The target is an addiction module antidote protein of the HigA family, from Enterobacterales.

Target sequence: MTKHNPPHAGEIIADIMEDLDIGIRELARALAVAPSSASHMVAGLTSITPEMAIKLSAVLGSTPAMWLRIQAAYDLDRAEKAVDLSVLNSRYKPEPL

Starting antibody Fv (binder residues are marked HC or LC for heavy or light chain and numbered sequentially along each): VH: DVQLQESGPSLVKPSQTLSLTCSVTGDLVSRRSSSWIRKFPGNRLEYMGYVMRSGYKEYNPSLKSRISITRDTSKNQYYLDLNSVTTEDTATYYCANGIPKYWGQGTLVTVSA VL: DIVLTQSPATLSVTPGNSVSLSCRASQSIRNFLHWYQQKSHESPRLLIKFASTLESGIPSRFSGSGSGTDFTLSINSVETEDFGMYFCQQSKNFIATFGGGTKLEIK

Folding the sequences together gives this model.
């Protein structure tokens, strides 16, 4: 599966910034956040909250749901690589055992 | 300098697939968004879609069931495929990247029986 | 969809005079509006980004103003090389939209 590394939302934000030729300070100003908050978000160090998804939709476009879906896809991919299914208790489906 | 050049057929029959190539020189196709824009008779411009350098894609909703934009980084090219064309798809097609900042020369594609 | 309405459709001007071109958005796009020039048989050229920021290499007789829904491109002392089509474009949405254009022609 060549599509198992979905981008974090910050990568998409950075792609838009590159296409629009804008920097962190202009993005932060547009989102009404501190420049450090914008920088951390673009670097993928913070998750997209519902509040930020609304702001991103208003500033960069699309919908809050789409921004949250981008974040969820990234989080799920990472979780699938970290979760060890072999330790799960299979006896929930009454086994036997 | 960044240069983009469209290539492909100038005449396509209705119901066929329109396939165009954008060749990029002076930059890597993987470094910027790769987009297609068309200009209809009467000077109306339509943004068709793009693929970002991260691999993220968006297509114009009016075209979403018919359009595909792909790229080949080894050839430094990207492509437009538009399925099931009609005469309403007659337009000058531009490849572009950036805002867009860089545009190709444009290629006229006529859809006619 | 964000609709951009440009007016007038055609603007006739004598070189040396100044003109203003209008672009109105159907909803607020803050300052994410860009202006392009397209001369006959040429590709569009970016003039102004973010409503008012002059792109590198563009003559200072071009300027942009506005925010929200109402935007203006101004050309001070029009030169013969300035005749052609002018388009506005919004980048607030992931899929951009363009205005219908204003043709600037010699009077």

The binding labels given here rest on assessments of predicted interfaces, so structures and outcomes alike are computed rather than measured.

The first variant is HC G98A, in CDR-H3, where the glycine only grazes target D19. Our model suggests that the edit greatly enhances recognition of the target. The alanine rests against D19, and new contacts appear elsewhere: HC R31 forms a salt bridge with target E18, and LC K92 hydrogen-bonds to the backbone of target S57. In this background the methyl group may help seat the binder, although so small a contact hardly explains the size of the gain. This variant becomes the working design.

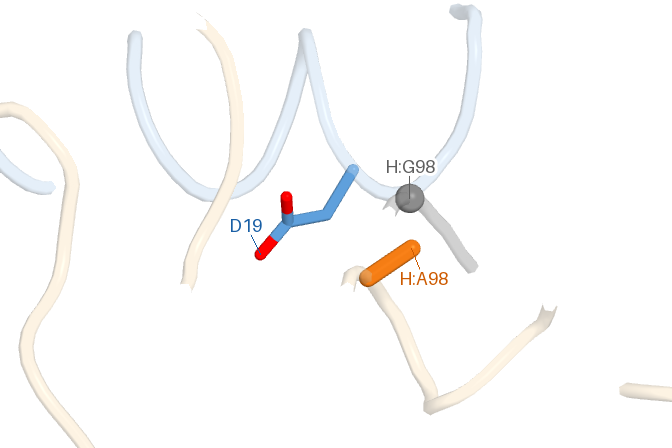
HC G98A beside target D19, with the old side chain in gray, the new one in orange and target residues in blue. Throughout, dashed lines are the polar contacts of just the one model drawn; the description keeps to bonds found in a majority of the models.

LC F94W + LC A96S alters CDR-L3. The phenylalanine lies against target I16, G61 and S62, while the alanine has no consistent contact. The predicted effect on binding is strongly favorable. The tryptophan keeps those neighbors, reaches target I12 and W67, and hydrogen-bonds to the backbone of target L60. The serine makes no lasting contact, and LC K92 loses its bond to the target S57 backbone. The larger ring, with its NH donor, probably suits this hydrophobic patch edged by backbone, though the edits are not tested separately. Both are carried forward.

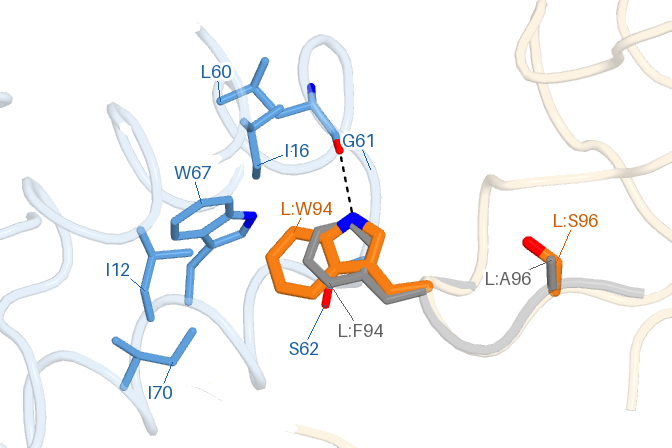
LC F94W + LC A96S, with target I12, I16, L60, G61, S62 and W67.

The next variant is HC K101R + LC F32S. The CDR-H3 lysine just brushes target D21, and the CDR-L1 phenylalanine covers target A58, V59, L60 and G61, where a helix ends. With these edits, the binder is predicted to bind less tightly. The arginine gains a salt bridge with D21 and a hydrogen bond to the backbone of target D19, but the serine no longer engages the target. Losing the ring's coverage plausibly outweighs the new polar contacts. Neither edit is kept.

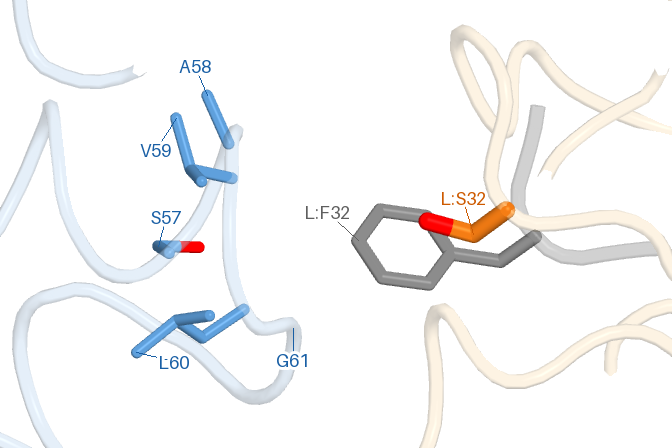
LC F32S, with target S57 through G61.

In HC Y56F + LC R30I, the original CDR-H2 tyrosine sits against target P7, I12 and I70, and the CDR-L1 arginine touches target A58 and hydrogen-bonds to its backbone. The model predicts essentially unaltered binding. Phenylalanine keeps the tyrosine's nonpolar partners, and isoleucine still touches A58 without the hydrogen bond. Neither the hydroxyl nor the arginine's bond seems to contribute much. The working design is unchanged.

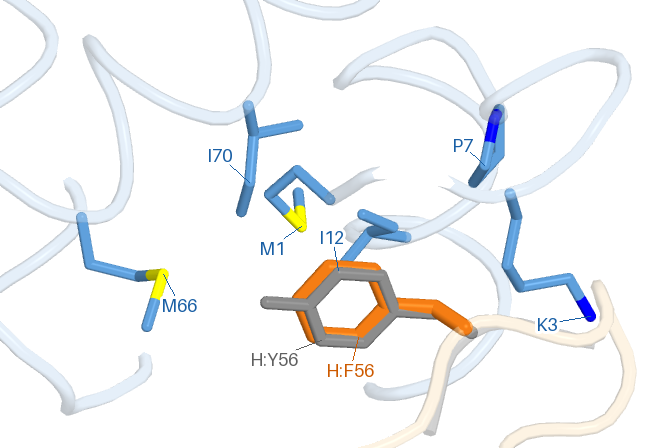
HC Y56F, with target P7, I12, M66 and I70.

HC S54N + LC R30Y + LC K92L replaces three hydrogen-bonding residues. The CDR-H2 serine bonds to target D15 through both backbone and side chain, and the arginine bonds to the target A58 backbone. The CDR-L3 lysine bonds to target S57 and the backbone of target S62. Our model suggests that these edits severely hinder recognition. The binder cannot be placed reliably, so no new contacts can be described. Disturbing polar anchors on both chains is a possible cause, but no single edit can be blamed. The variant is discarded.

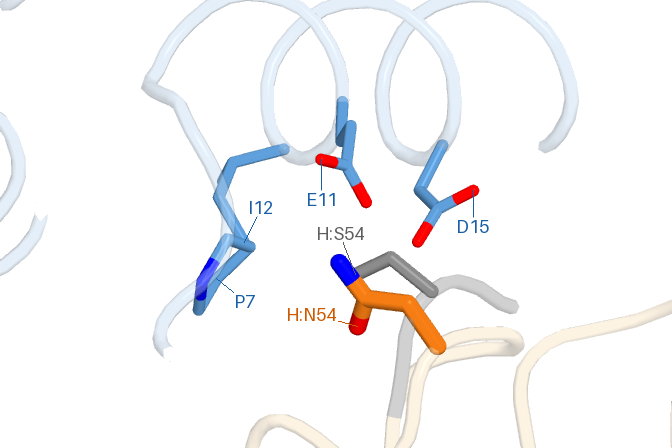
HC S54N, with target P7, E11, I12 and D15.

HC Y56F + HC K57L + HC A98G changes the tyrosine against target P7, I12 and I70, a neighboring lysine with no regular target partner, and the alanine against target D19. The predicted effect on binding is about null. Phenylalanine preserves the ring's contacts, leucine stays clear of the target, and glycine only grazes D19. Given the earlier gain from alanine, this tolerance is surprising; the improved CDR-L3 may make the methyl group less necessary. The edits are not adopted.

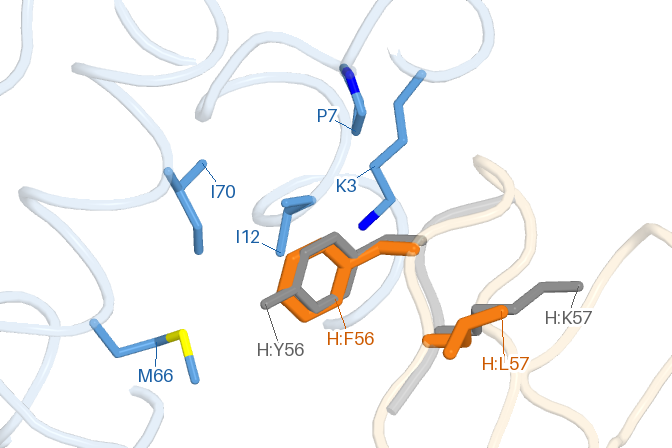
HC Y56F + HC K57L, with target K3, P7, I12, M66 and I70.

LC F32R + LC W94F edits the phenylalanine over target A58 through G61 and the tryptophan that spans target I12, I16, G61, S62 and W67 and bonds to the L60 backbone. With this pair, the binder is expected to bind much less tightly. Arginine bonds to the target V59 backbone but rests only against L60. The smaller ring at LC 94 gains target M66 while losing I12, W67 and the hydrogen bond. Farther away, HC R32 and HC R53 lose salt bridges to target D21 and E18, respectively, and HC Y56 leaves target P7. Reduced light-chain coverage may loosen the whole interface. The working design stands.

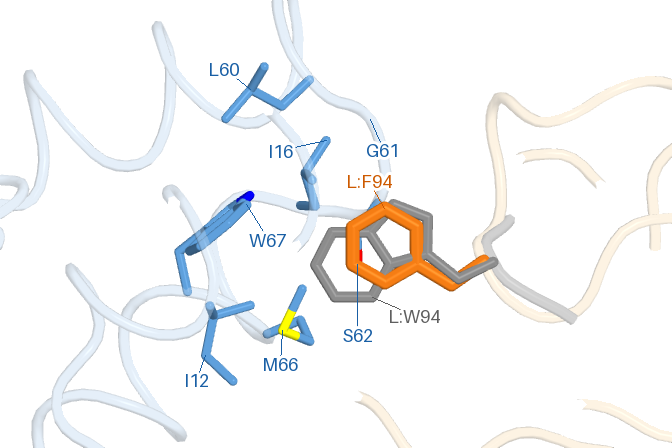
LC W94F, with target I12, I16, L60, G61, S62, M66 and W67.

HC S33T + HC Y56F + HC I99M involves every heavy-chain CDR. The serine hydrogen-bonds to target D19 through backbone and side chain, the tyrosine meets target P7, I12 and I70, and the isoleucine lies against target L20. The model predicts improved binding. Each replacement keeps its predecessor's contacts, and HC S54 now also touches P7. The contacts do not explain the gain well. Since HC Y56F has appeared in neutral variants, a better fit of threonine or methionine is plausible but unproven. All three edits enter the working design.

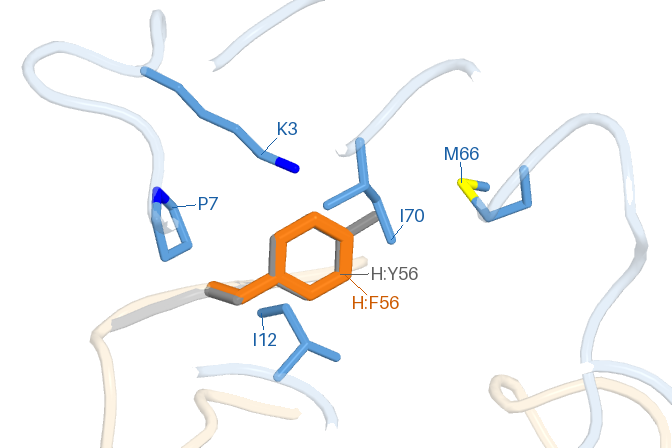
HC Y56F, with target P7, I12, M66 and I70.

In HC R31Y + HC K57P, the outgoing CDR-H1 arginine forms a salt bridge with target E18, and the lysine makes only glancing contact with target M1. Our model suggests that the pair hinders recognition. Tyrosine scarcely reaches E18, proline has no consistent contact, and HC R53 loses touch with target A14. The missing charge pair is a likely cause, although proline could also distort CDR-H2. Neither edit is retained.

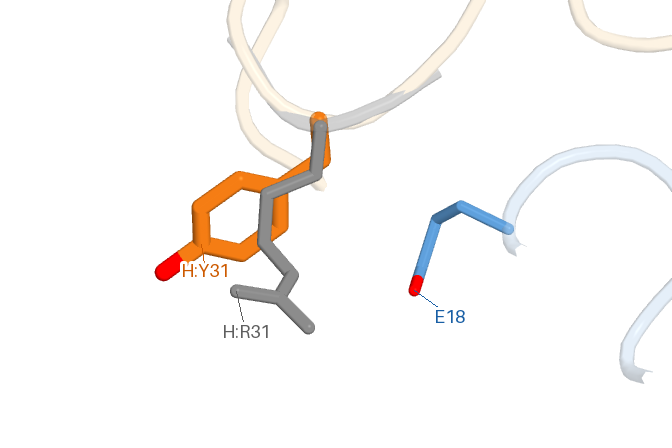
HC R31Y beside target E18.

HC T33D + HC K57R replaces the threonine bonded to target D19 and the lysine that brushes target M1. The predicted effect on binding is strongly unfavorable. Aspartate puts a negative charge next to D19 in place of the hydrogen bonds, and the arginine finds no partner. HC R32 loses its bond to the target E18 backbone and its salt bridge with target D21, while HC R53 trades packing against target A14 for a bond to its backbone. Repulsion where a hydrogen-bond donor used to sit is the likely explanation. The variant is set aside.

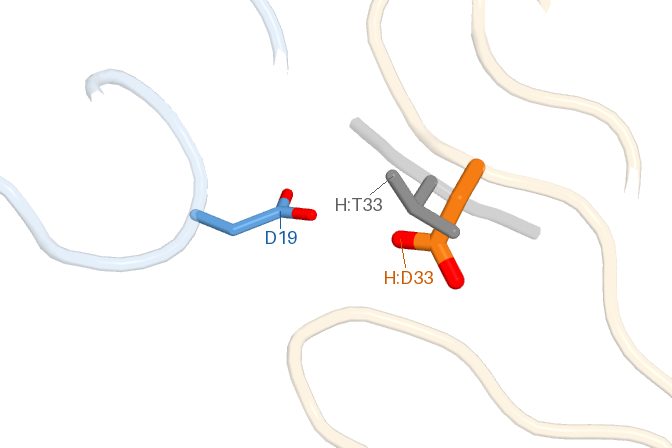
HC T33D beside target D19.

HC T33V + HC F56I changes the same D19-bonded threonine, along with the ring against target P7, I12 and I70. With these edits, the modelled binder holds the target far less tightly. Valine resembles threonine in shape but lacks the hydroxyl and hardly contacts D19, and isoleucine reaches only I12. Contacts also disappear between HC R32 and target D21, HC R53 and target A14, and HC A98 and target D19. Both the lost hydrogen bonds and the lost aromatic surface may contribute. The working design remains in place.

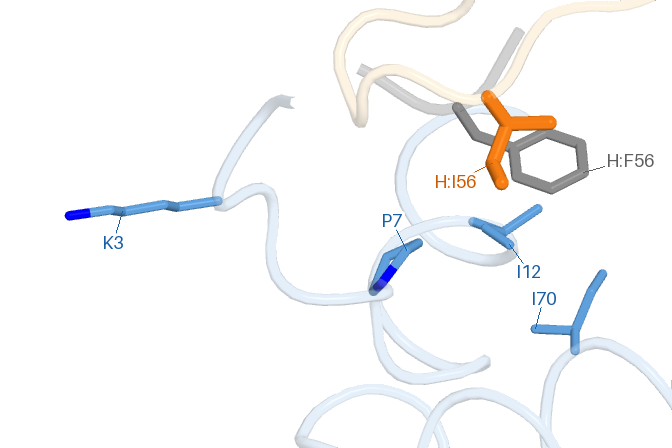
HC F56I, with target K3, P7, I12 and I70.

Next is HC R53K + LC F32Y. The CDR-H2 arginine lies along target A14, D15 and E18 and forms salt bridges with both acids, while the phenylalanine covers target A58 through G61. The model predicts impaired binding. Lysine touches only D15, without a salt bridge. Tyrosine bonds to the backbone of A58, V59 and L60 but rests against only V59 and G61. The new bonds may not repay the cost of burying a hydroxyl, or the lost salt bridges may matter; this variant cannot distinguish the two. It is not carried forward.

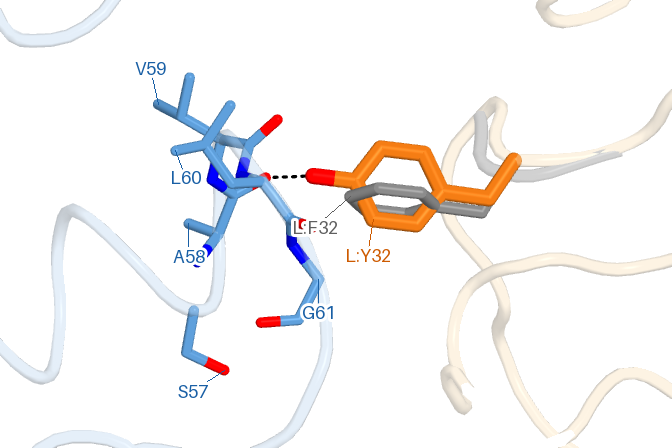
LC F32Y, with target S57 through G61.

HC R53D alone reverses the charge of the arginine that touches target A14 and pairs with target D15 and E18. Our model suggests that it has little effect on recognition. The salt bridges vanish, the aspartate sits near the like-charged D15, and LC W94 loses a contact with target I70. New contacts of HC R32 with target E18 and HC S54 with target E11 may compensate. The arginine thus seems dispensable, which shifts suspicion in the previous variant toward LC F32Y. The working design keeps its arginine.

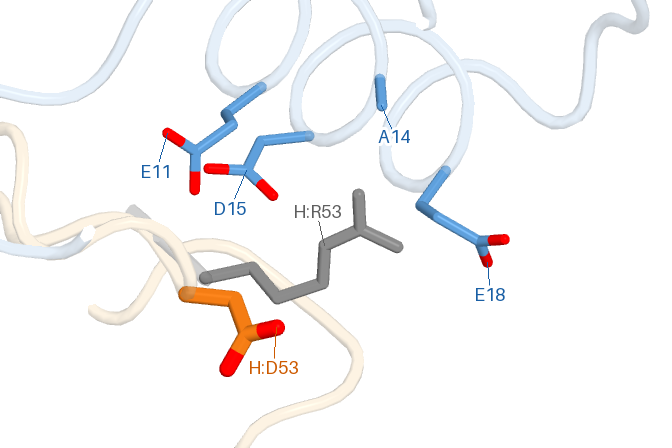
HC R53D, with target E11, A14, D15 and E18.

HC R32K + HC R53T + LC R30Y replaces three arginines. The first bonds to the target E18 backbone and pairs with target D21, the second pairs with target D15 and E18, and the third touches and bonds to target A58. The predicted effect on binding is roughly null. Lysine lies along target E18 and D19 and forms a salt bridge with E18, threonine hydrogen-bonds to D15, and tyrosine keeps contact with A58. HC S54 also gains target E11. This acidic helix apparently accepts alternative polar arrangements. Tolerance of LC R30Y here also points toward HC S54N or LC K92L as the problem in the variant that could not be placed. No edit is adopted.

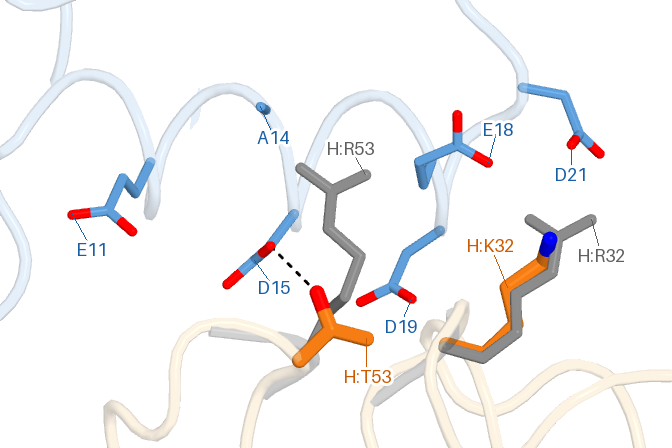
HC R32K + HC R53T, with target D15, E18, D19 and D21.

HC S54N + HC F56Q + HC A98H edits the serine that bonds to target D15 and touches P7, the ring against target P7, I12 and I70, and the alanine beside target D19. With these edits, the binder is predicted to bind much less tightly. Its pose shifts. Asparagine touches P7 and I12 without bonding to D15, glutamine meets I70 and bonds to the target R69 backbone, and histidine rests against D19. HC R53 picks up target E11 and I12, but HC R31 and HC R32 lose their bonds to target E18 and D21. Extra bulk at two small positions and loss of the ring could each displace the heavy chain. The variant is dropped.

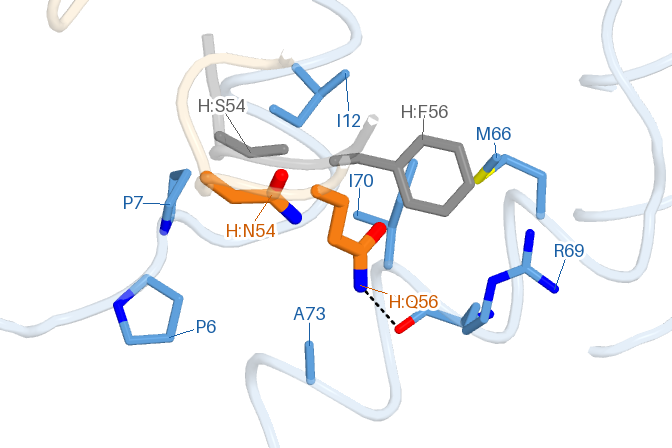
HC S54N + HC F56Q, with the working design laid onto the variant's pose, near target P7, I12, R69 and I70.

HC A98G, on its own, removes the methyl group that rests against target D19. The model predicts largely unaltered binding. Glycine only skims D19, HC R31 gains packing against target E18, and HC R53 loses target A14. The benefit of alanine in the starting design therefore seems to depend on context, perhaps fading once other contacts hold the pose. Alanine stays in the working design.

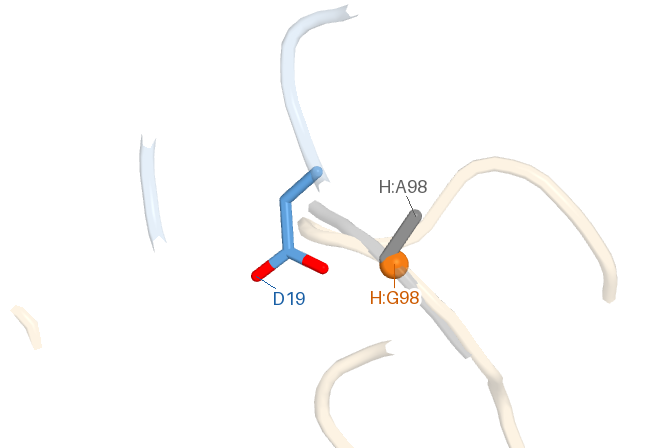
HC A98G beside target D19.

LC F32H replaces the phenylalanine covering target A58 through G61. Our model suggests that it does not appreciably affect recognition. Histidine rests against L60 and hydrogen-bonds to the A58 backbone. A compact ring with a polar bond can apparently stand in for broader nonpolar coverage. The edit is not taken up.

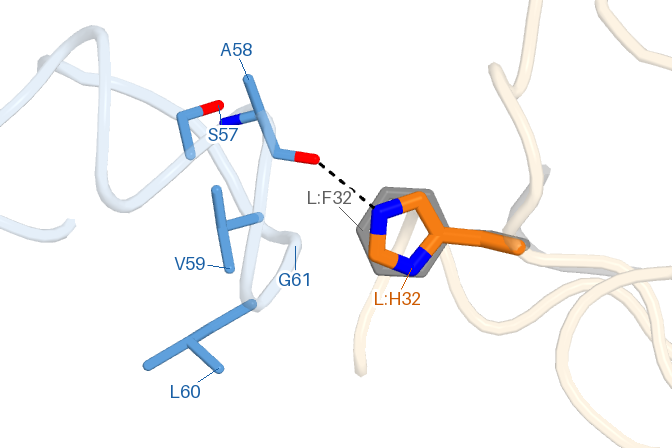
LC F32H, with target S57 through G61.

The best design overall is the working design established by HC S33T + HC Y56F + HC I99M, which also carries HC G98A and LC F94W + LC A96S. It is predicted to bind far better than the starting design, with a confidently modelled interface.

Final sequence: VH: DVQLQESGPSLVKPSQTLSLTCSVTGDLVSRRTSSWIRKFPGNRLEYMGYVMRSGFKEYNPSLKSRISITRDTSKNQYYLDLNSVTTEDTATYYCANAMPKYWGQGTLVTVSA VL: DIVLTQSPATLSVTPGNSVSLSCRASQSIRNFLHWYQQKSHESPRLLIKFASTLESGIPSRFSGSGSGTDFTLSINSVETEDFGMYFCQQSKNWISTFGGGTKLEIK

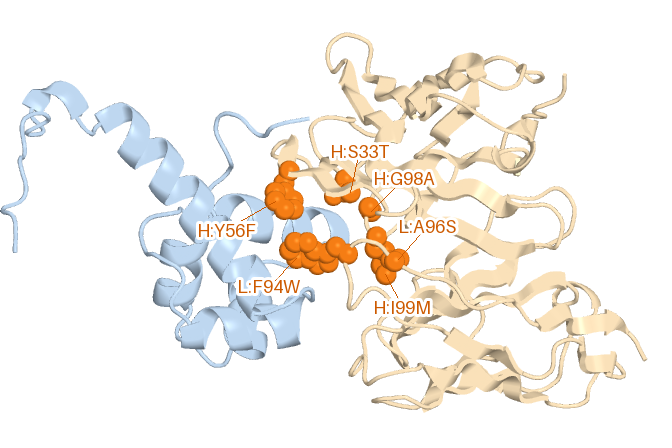
The final complex, with the target in pale blue, the binder in pale orange and side chains that differ from the start as orange spheres.

The predictions favor a binder that combines hydrogen bonds to the target's acidic helix with aromatic coverage of the neighboring nonpolar surface. On the polar side, they favor small hydroxyl-bearing residues: threonine or serine at HC 33 for target D19, and serine at HC 54 for target D15. Basic residues at HC 31 and HC 32 complement target E18 and D21, and lysine at LC 92 accompanies bonds to target S57 and S62. On the nonpolar side, they favor tryptophan at LC 94 against target I12, I16 and W67, phenylalanine or tyrosine at HC 56 against target P7, I12 and I70, and phenylalanine or histidine at LC 32 near target L60. Methionine or isoleucine at HC 99 covers target L20, and alanine or glycine fits at HC 98. HC 53 and LC 30 tolerate varied side chains despite their visible contacts.

The predictions disfavor variants with aspartate or valine at HC 33, asparagine at HC 54, a nonaromatic residue at HC 56, or serine, arginine or tyrosine at LC 32. The same holds for those that remove HC R31 or LC K92, shrink LC W94, or place proline at HC 57 or histidine at HC 98. Each of these warnings comes from combined edits, so the individual contributions remain inferences.